# An antibody Fv on a MoaD family protein, one mutation at a time

What does this protein ask of an antibody? The target is a MoaD family protein from Archaeoglobaceae, and its sequence reads: MIKVKFPSVFTQITKERKVEVENVKTVKELLDKLFERYPQLKERLIKDGEVTPFINIFVNGEDIRHLKGLDTELKDGDEVTFIPAISGG

The starting binder is an antibody Fv, one heavy and one light variable domain. Its two chains read: VH: EVQLLESGPGLVKPSQTLSLTCTVSGGSISSDDYIWSWIRQHPGKGLEWIGYIYGRGRTYYNPSLKSRVAMSVDTSKNQFSLTLSSVTAADTAVYYCARIDHEDLIIDIWGQGTLVTVSS VL: DIQMTQSPSSLSASVGDRVTIACRASQSSFGGANWYQQKPGKAPKLLIYATSLLQSGVPSRFSGSGSGTDFTLTISSVRPEDFATYFCQQWYGSSLTFGQGTKVDIK

Computed backbone of the complex, before any changes:
């Protein structure tokens, strides 16, 4: 069970600020499941096949760019947070 | 309860530098949850964003003002500051300091504002 | 540069009227629109964020809607305390931009 927190700017798409996702082992697998559930979220987050620089992804408070990026492993009880990036933040 | 209070001179002469300080009480300026901003309002007009600064000192400025603006943080005094150089009468405004919630990108706390008049 | 244009610039309304304020951004952005209320001599106050979410303590007669470049603030039945100036606001990259404001006066 992975806890996911969305920024308020996603709410028109997700209708929720928080969701739980099961059976994902990496951030990439989490994103794939979120995009199945919220197809319009993919359009907001993916640009040229990559995650837009305008959103940061954190696992338990740590930016995944300081971990393994999309290959970052997820464990039961982990919290994944999406936070808007304000250029160079 | 977090509060913000602007301080600085209310009158500045043309070509001089305007300097303002915002004192944060009831919370820490170094929190990663917030960024700190200056916003001004010209008499009878709308709001103009000046810039914002992180608690660790990184700054972003309105491009139209960037050449004249500097902001800084003093964590030991729990304050952040604005300087605006080479002022003219067009810089007369109420200056607000403000707190931006980084997660939701909203201005959730405003200071009461301070009028700065640029006049000879 | 992103510009946000509000319309109308001012309006007069009677208590109980439905008031609608439009805001158009010159470009689409990531974050939607925020709305602030300002009464004379006071700092602005957040009403609506992320286009349609009410800030805590804001009466349900306020609502926001829109997408892309077009956003709307609605007061379903205006009350005496709602006579104020309203600003839309948007993020584009690292920049904040405000609309020019809409003054709502008593008719």
């Amino acid at each position: 069970m992975i806890k996911v927190k969305f920024p308020s700017v996603f709410t028109q798409i997700t209708k929720e600020r928080k969701v739980e996702v099961e059976n994902v082992k990496t951030v990439k697998e989490l994103l794939d499941k979120l995009f199945e559930r919220y197809p319009q979220l993919k359009e907001r987050l993916i640009k040229d096949g990559e995650v837009t620089p305008f959103i940061n992804i954190f696992v338990n408070g740590e930016d995944i760019r300081h971990l393994k990026g999309l290959d970052t492993e997820l464990k039961d009880g982990d919290e994944v947070t999406f936070i808007p990036a304000i250029s160079g933040g | 309860e977090v509060q913000l209070l602007e301080s600085g001179p209310g009158l500045v002469k043309p070509s001089q530098t305007l300097s303002l300080t915002c004192t944060v009480s009831g919370g820490s300026i170094s929190s990663d949850d917030y960024i700190w901003s200056w916003i001004r309002q010209h008499p009878g007009k709308g709001l103009e964003w000046i810039g914002y600064i992180y608690g660790r000192g990184r700054t972003y400025y309105n491009p139209s003002l960037k050449s004249r603006v500097a902001m800084s943080v003093d964590t030991s005094k729990n304050q952040f500051s604005l300087t605006l150089s080479s002022v003219t009468a067009a810089d007369t405004a109420v200056y607000y300091c403000a707190r931006i919630d980084h997660e939701d990108l909203i201005i959730d706390i405003w200071g009461q504002g301070t009028l700065v008049t640029v006049s000879s | 540069d992103i510009q946000m244009t509000q319309s109308p610039s001012s309006l007069s309304a009677s208590v109980g009227d439905r008031v609608t304020i439009a805001c158009r951004a010159s470009q689409s952005s990531f974050g939607g629109a925020n709305w602030y209320q300002q009464k004379p001599g006071k700092a602005p106050k957040l009403l609506i964020y992320a286009t349609s979410l009410l800030q805590s303590g804001v009466p349900s007669r306020f609502s926001g809607s829109g997408s892309g470049t077009d956003f709307t603030l609605t007061i379903s039945s205006v009350r005496p305390e709602d006579f104020a100036t309203y600003f839309c606001q948007q993020w584009y990259g690292s920049s904040l931009t405000f609309g020019q404001g809409t003054k709502v006066d008593i008719k």

Residues are numbered straight along each chain, not by an antibody scheme. Every pose here is a computer model, and every verdict on binding is a prediction scored from a modelled interface; nothing is measured.

Now the site. The target surface in question combines a helical stretch, S8 to Q12, with R44 from another helix. Beside them run strand residues K5, I55 and T81 to P84, and loop residues F6, P7, R17, T52, F54 and A85 to S87. It is a mixed surface: greasy side chains such as V9, F54, I83 and I86 lie among the positive charges of K5, R17 and R44 and the polar S8 and Q12. Which side chains suit it?

The starting design offers little guidance, because the model does not settle on one reliable way of docking it. Until it does, we can compare outcomes but cannot read contacts.

## Heavy chain, R to I at position 58

R58 sits in CDR-H2, the second heavy-chain loop. What happens if its long, charged side chain becomes a greasy, branched one? Predicted affinity stays about the same, and the baseline is kept. Neither version docks reliably in the model, so there are no contacts to explain the tie. All we learn is that losing this positive charge costs nothing noticeable here.

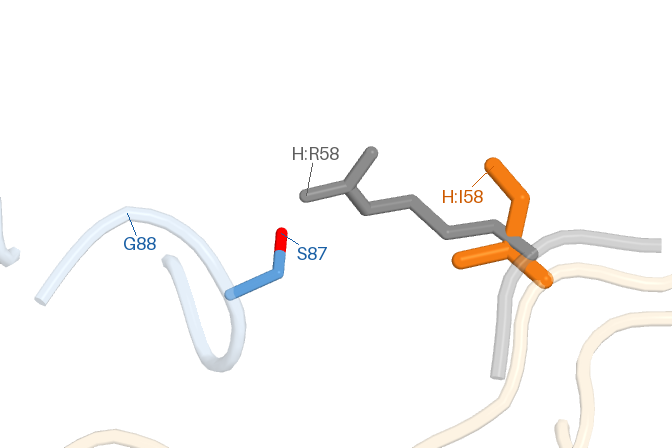
Close-up of heavy R58I, with the old side chain in gray, the new one in orange and target residues S87 and G88 in blue. Each close-up shows one of several predicted models, with close polar atoms joined by dashes; the text counts only contacts that most of the models share.

## Light chain, G to P at position 31 and G to R at position 93

Two light-chain glycines change together: G31 in CDR-L1 becomes proline, and G93 in CDR-L3 becomes arginine. Can these loops take a rigid residue and a bulky charged one? The double mutant is predicted to weaken binding, so the baseline stays. With no dependable pose before or after, the contacts are silent, and nothing separates the two mutations. Either could be responsible, or both.

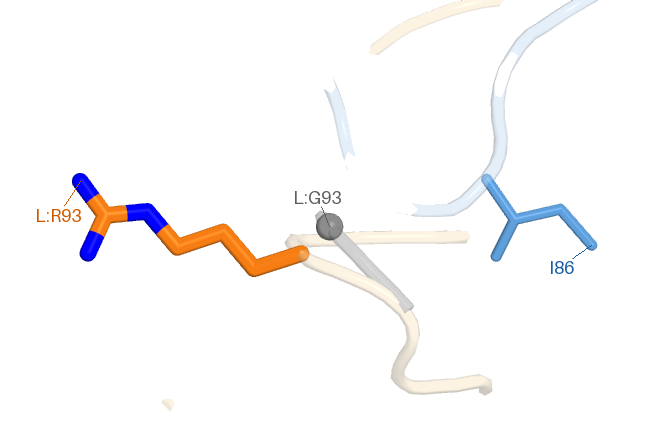
Close-up of light G93R, with the old binder laid onto the new pose and target residue I86 drawn.

## Light chain, A to Q at position 50

A50 lies in CDR-L2 and is about as small as a side chain gets. Would a longer, polar glutamine find something to hold? It is predicted to impair binding, and the baseline is unchanged. The docking is still unsettled in both versions, so we cannot say what the glutamine touches or disturbs.

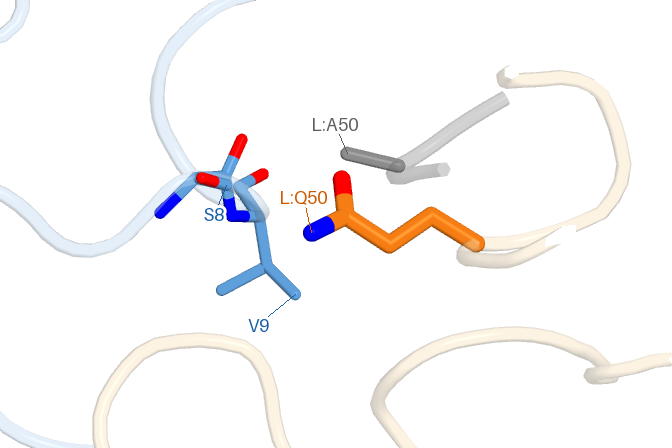
Close-up of light A50Q, with target residues S8 and V9 drawn.

## Heavy chain, R to T at position 58

Back to CDR-H2. If isoleucine at position 58 is greasy, what does a small, polar threonine do in place of R58? Again there is no real change in predicted binding, and the baseline carries on with its arginine. No contacts can be read for either version. Still, two very different replacements now give the same answer, which suggests that the predictions are not sensitive to this position.

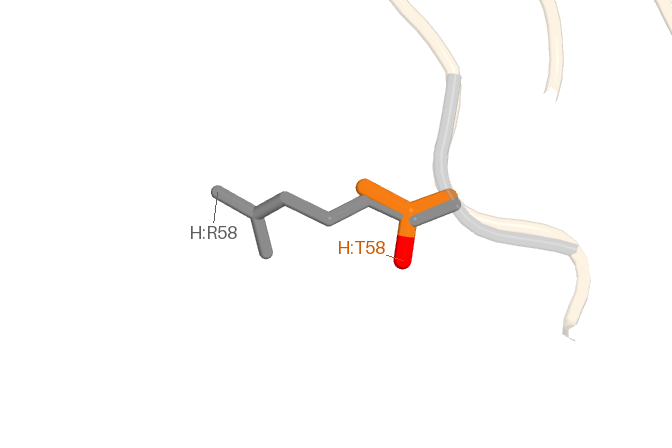
Close-up of heavy R58T, with the old binder laid onto the new pose and no target residue close enough to be drawn.

## Heavy chain, D to V at position 104, and light chain, L to F at position 53

Here D104 in CDR-H3 gives up its negative charge for valine, while L53 in CDR-L2 swaps one greasy side chain for a larger, aromatic one. Does the pair help? The double mutant is predicted to destabilize the complex, and the baseline remains. No reliable pose shows what either residue does, and the two effects cannot be told apart. To learn about D104, we would need to change it alone.

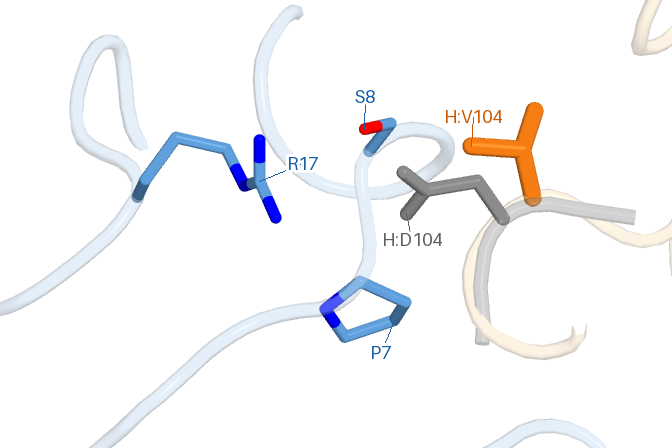
Close-up of heavy D104V, with target residues P7, S8 and R17 drawn.

## Heavy chain, Y to L at position 60, and light chain, F to Q at position 30

Two aromatic residues go at once: Y60 in CDR-H2 becomes leucine, and F30 in CDR-L1 becomes glutamine. Can the design spare them? Predicted affinity decreases, so both aromatics stay in the baseline. The model gives no trustworthy contacts on either side of the change. We know only that the pair costs something, not which loss matters.

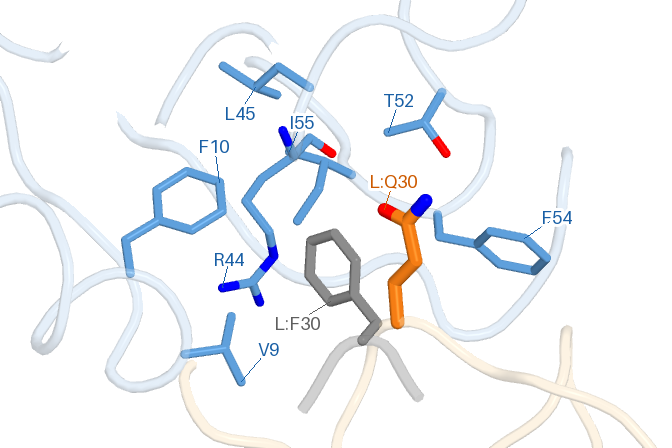
Close-up of light F30Q, with target residues V9, F10, R44, L45, T52, F54 and I55 drawn.

## Heavy chain, D to Y at position 104

Now D104 changes alone, from a small acid to a large aromatic. Does CDR-H3 prefer the ring? No: this mutant is predicted to weaken binding, and the aspartate is retained. There are still no contacts to consult. Valine and tyrosine differ greatly in size, but both remove the negative charge, so the charge may be what counts. That is only an inference, since valine came with a second mutation.

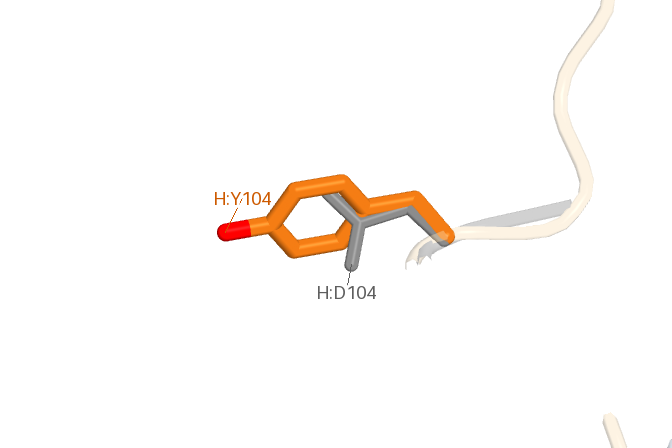
Close-up of heavy D104Y, with the old binder laid onto the new pose and no target residue close enough to be drawn.

## Light chain, A to F at position 50

Glutamine did not suit position 50 in CDR-L2. Would a greasy, aromatic side chain do better than A50? Phenylalanine, too, is predicted to impair binding, and alanine holds its place in the baseline. The pose is uncertain in both versions. One replacement is polar and the other greasy, but both are much larger than alanine, so limited room is a plausible reason.

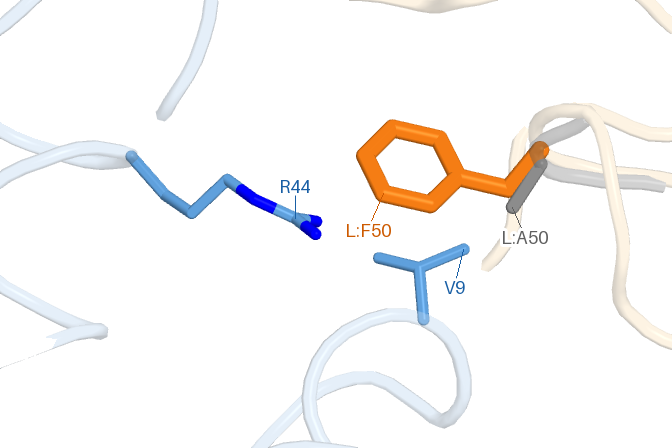
Close-up of light A50F, with the old binder laid onto the new pose and target residues V9 and R44 drawn.

## Heavy chain, E to M at position 103

E103 sits in CDR-H3, next to D104. What if this acid becomes methionine, long, flexible and uncharged? The mutant is predicted to strengthen binding, and it becomes the new baseline. It also brings the first pose the model holds with confidence. No contacts could be read for E103, but M103 lies against K5, F6, P7 and T81. A flexible, greasy side chain probably suits this patch, which offers an aromatic ring and a proline.

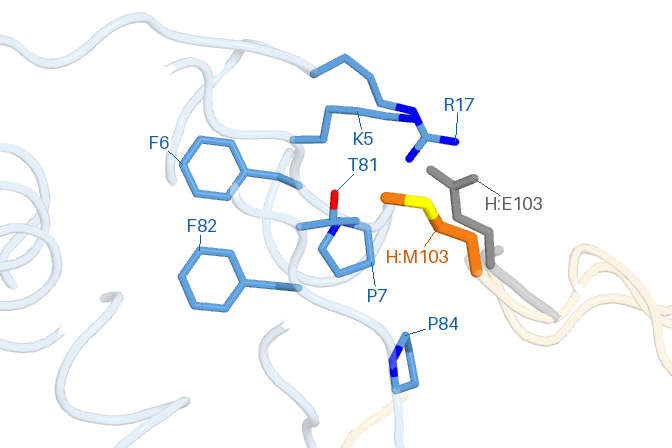
Close-up of heavy E103M, with target residues K5, F6, P7, R17, T81, F82 and P84 drawn.

## Heavy chain, M to N at position 103

Does position 103 need methionine, or would any uncharged side chain do? Asparagine, short and polar, puts that to the test. It is predicted to weaken binding, so M103 stays. The contacts with K5, F6, P7 and T81 can no longer be read, because the confident pose itself disappears. Removing the negative charge is evidently not enough, and greasy reach seems to matter as well.

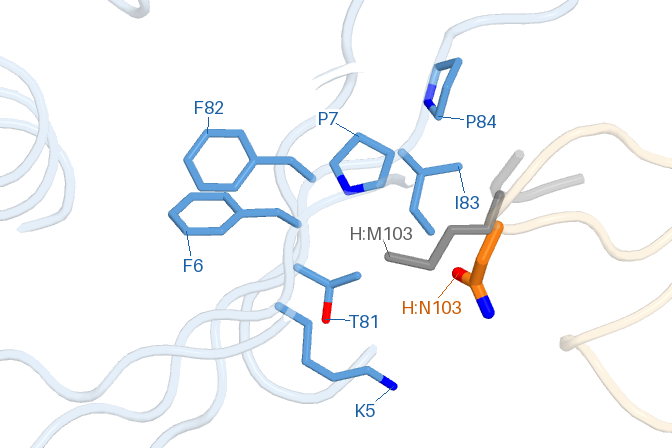
Close-up of heavy M103N, with target residues K5, F6, P7, T81, F82, I83 and P84 drawn.

## Heavy chain, I to Y at position 35, and light chain, Y to H at position 92

I35 in CDR-H1 becomes tyrosine, while Y92 in CDR-L3 becomes histidine. What does the swap do? The double mutant is predicted to stabilize the complex, and it is the next baseline. I35 only grazes I86 on the target, whereas Y35 rests firmly against it. Position 92 has no steady target contact before or after. Elsewhere, light F30 gains packing on R44, while heavy Y60 loses S87 and heavy H102 loses I86. The broader contact of Y35 may help, but the mutations came together, so neither can claim the gain.

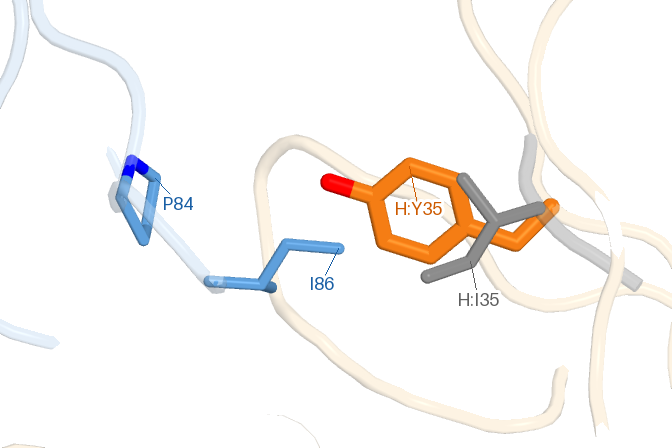
Close-up of heavy I35Y, with target residues P84 and I86 drawn.

## Light chain, T to E at position 51 and S to G at position 52

Both mutations fall in CDR-L2, near Q12 and R44 of the target. Can a new acid at 51 make up for a bare glycine at 52? The double mutant is predicted to impair binding, and the baseline stands. E51 does form a salt bridge with R44, and its backbone hydrogen-bonds to Q12, where T51 had only a glancing contact. But S52 gives up its hydrogen bond to Q12, and light F30 loses both its packing and its backbone hydrogen bond on R44. One reading is that the new charge pair does not repay those losses, though the two mutations' shares remain unknown.

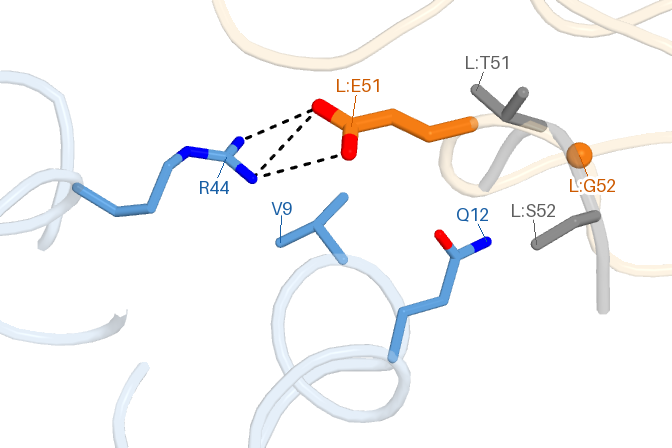
Close-up of light T51E and S52G, with target residues V9, Q12 and R44 drawn.

## Light chain, G to Y at position 31

G31 in CDR-L1 has no side chain and makes only a slight contact with V9. What does a tyrosine do there? It is predicted to improve binding by a large margin, and this mutant becomes the baseline. Y31 packs against F54, P84 and I86, and its side chain hydrogen-bonds to the backbones of F54 and A85. Light F30 also gains packing on T52, while heavy M103 loses F6. Tyrosine is a natural candidate here, since it pairs a broad aromatic face with a polar group, and this spot appears to use both.

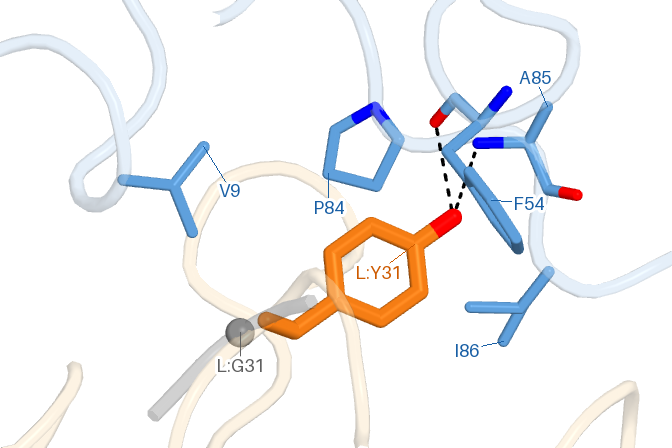
Close-up of light G31Y, with target residues V9, F54, P84, A85 and I86 drawn.

## Heavy chain, L to W at position 105

L105 in CDR-H3 packs on P84 and I86. Would tryptophan, larger and also greasy, cover them better? Far from it: predicted affinity drops sharply, and leucine is kept. W105 still packs on both residues and even adds a side-chain hydrogen bond to the backbone of P84. However, heavy Y35 loses its packing on I86, and light F30 loses both its contacts with R44. The extra bulk probably crowds out neighbors that were already well placed.

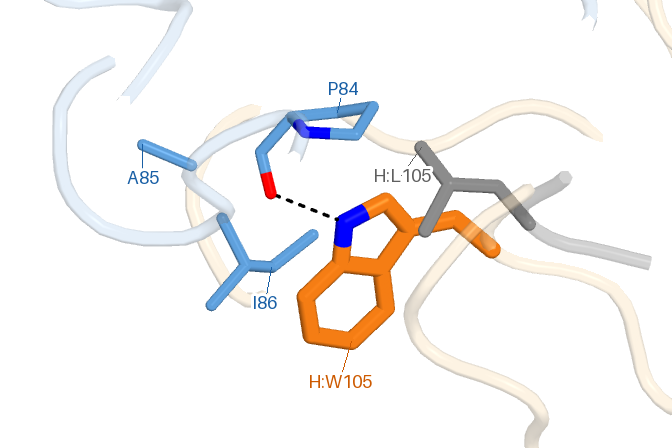
Close-up of heavy L105W, with target residues P84, A85 and I86 drawn.

## Light chain, G to H at position 93

G93 in CDR-L3 lies at the edge of I86, hardly making contact. Does a histidine ring reach further? Predicted binding is essentially unchanged, so the baseline keeps its glycine. H93 has the same marginal contact with I86, which fits the flat result: a larger side chain that gains no new contact has little to offer.

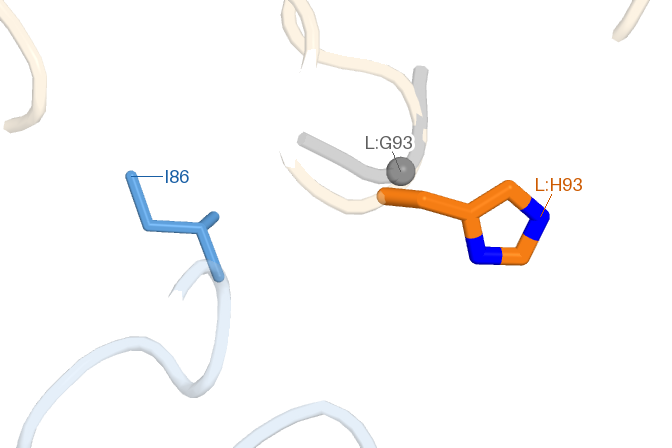
Close-up of light G93H, with target residue I86 drawn.

## Heavy chain, M to E at position 103, and light chain, Y to G at position 31

Two earlier changes are undone: M103 returns to glutamate, and Y31 to glycine. With K5 close by, can the acid pay its way? The double mutant is predicted to weaken binding severely, and the baseline is untouched. E103 does make a salt bridge with K5 and still packs on K5 and I83, but the contacts with P7 and T81 go. G31 gives up everything the tyrosine held on F54, P84, A85 and I86. The earlier glycine-to-tyrosine mutant already shows that this second loss is costly by itself. How much the glutamate adds is unclear, but its salt bridge does not rescue the pair.

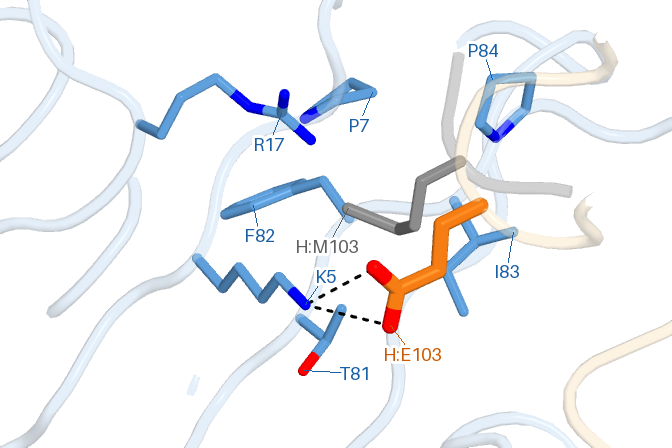
Close-up of heavy M103E, with target residues K5, P7, R17, T81, F82, I83 and P84 drawn.

## Light chain, Y to S at position 31

Is a hydroxyl group at position 31 enough, without the ring? Serine asks exactly that. The mutant is predicted to destabilize the complex strongly, so Y31 stays. S31 manages only a faint contact with V9, losing the packing on F54, P84 and I86 and both hydrogen bonds to the target's backbone. Heavy M103 regains F6, which does not make up the difference. Serine is polar but probably too small to do the tyrosine's work.

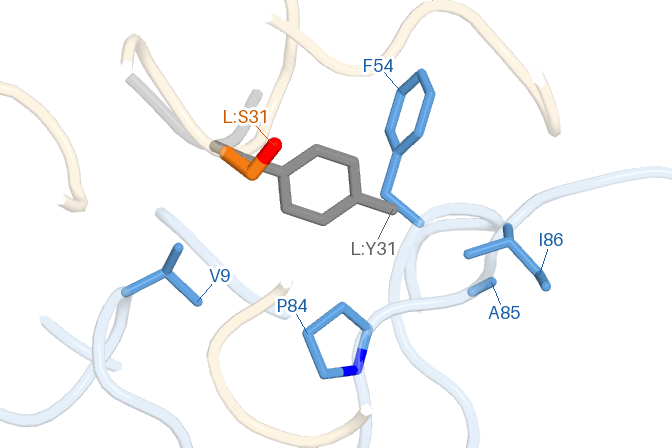
Close-up of light Y31S, with target residues V9, F54, P84, A85 and I86 drawn.

## Light chain, Y to G at position 31 and S to L at position 94

Y31 becomes glycine once more, this time alongside S94 in CDR-L3, which becomes leucine. Could new greasy contact at 94 offset the missing ring? Predicted affinity falls steeply, and the baseline holds. L94 packs on I86 and S87, but the hydrogen bonds S94 made to the backbone of I86, one from its side chain and one from its own backbone, are gone. G31 again barely meets V9, and light F30 loses T52. Losing the tyrosine is known to be costly; what the leucine contributes cannot be separated.

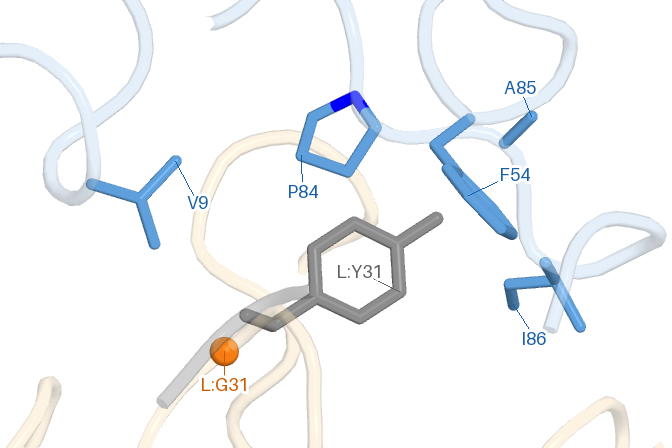
Close-up of light Y31G, with target residues V9, F54, P84, A85 and I86 drawn.

## The design that stands at the end

Which design is the overall best? It is the mutant that brought in light Y31, built on heavy M103, heavy Y35 and light H92. It is predicted to bind far better than the starting design, and its modelled pose is confident. Its chains read: VH: EVQLLESGPGLVKPSQTLSLTCTVSGGSISSDDYYWSWIRQHPGKGLEWIGYIYGRGRTYYNPSLKSRVAMSVDTSKNQFSLTLSSVTAADTAVYYCARIDHMDLIIDIWGQGTLVTVSS VL: DIQMTQSPSSLSASVGDRVTIACRASQSSFYGANWYQQKPGKAPKLLIYATSLLQSGVPSRFSGSGSGTDFTLTISSVRPEDFATYFCQQWHGSSLTFGQGTKVDIK

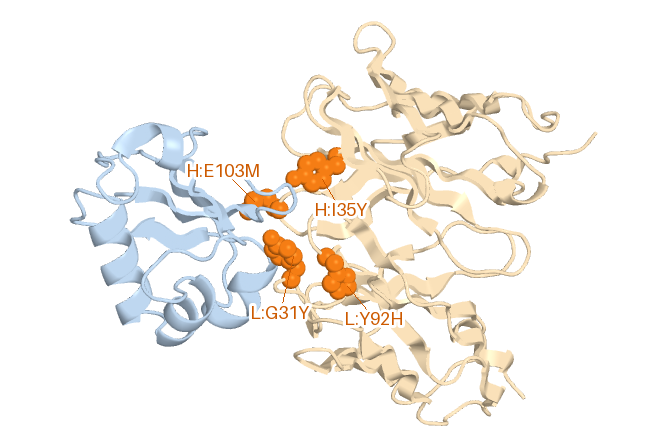
The whole final complex, with the target in pale blue, the binder in pale orange and the side chains that differ from the start as orange spheres.

## What this target wants from a binder

So what do the predictions favor? First, an aromatic residue with a polar group at light position 31. Tyrosine there reaches F54, P84 and I86 and hydrogen-bonds to the target's backbone; glycine and serine fall far short.

Second, a long, greasy, flexible side chain at heavy position 103, against K5, P7, T81 and I83. Methionine is favored over both glutamate and asparagine, even though K5 might seem to invite an acid.

Third, an acid at heavy position 104. In the final model D104 forms a salt bridge with R17 and hydrogen-bonds to the backbone of S8. Tyrosine alone does worse there, as does valine in a pair.

Around I86, fit seems to count for more than bulk. Leucine at heavy 105 is strongly favored over tryptophan. Tyrosine at heavy 35 packs well on I86, though its benefit was only seen together with histidine at light 92. The hydrogen bonds from light S94 look worth keeping, but that position was never tested alone.

On the helix side, a small residue is favored at light 50, where alanine packs on S8 and its backbone hydrogen-bonds to Q12. Light S52 hydrogen-bonds to Q12, and light F30 touches V9, R44, T52, F54 and I55. Both are sensible to keep, although the evidence for each comes from paired mutations.

Heavy 58 and light 93 look tolerant: isoleucine or threonine at the first, and histidine at the second, make no real difference. What should be avoided is bulk where the fit is already close, and a new charge or contact bought by giving up several good ones.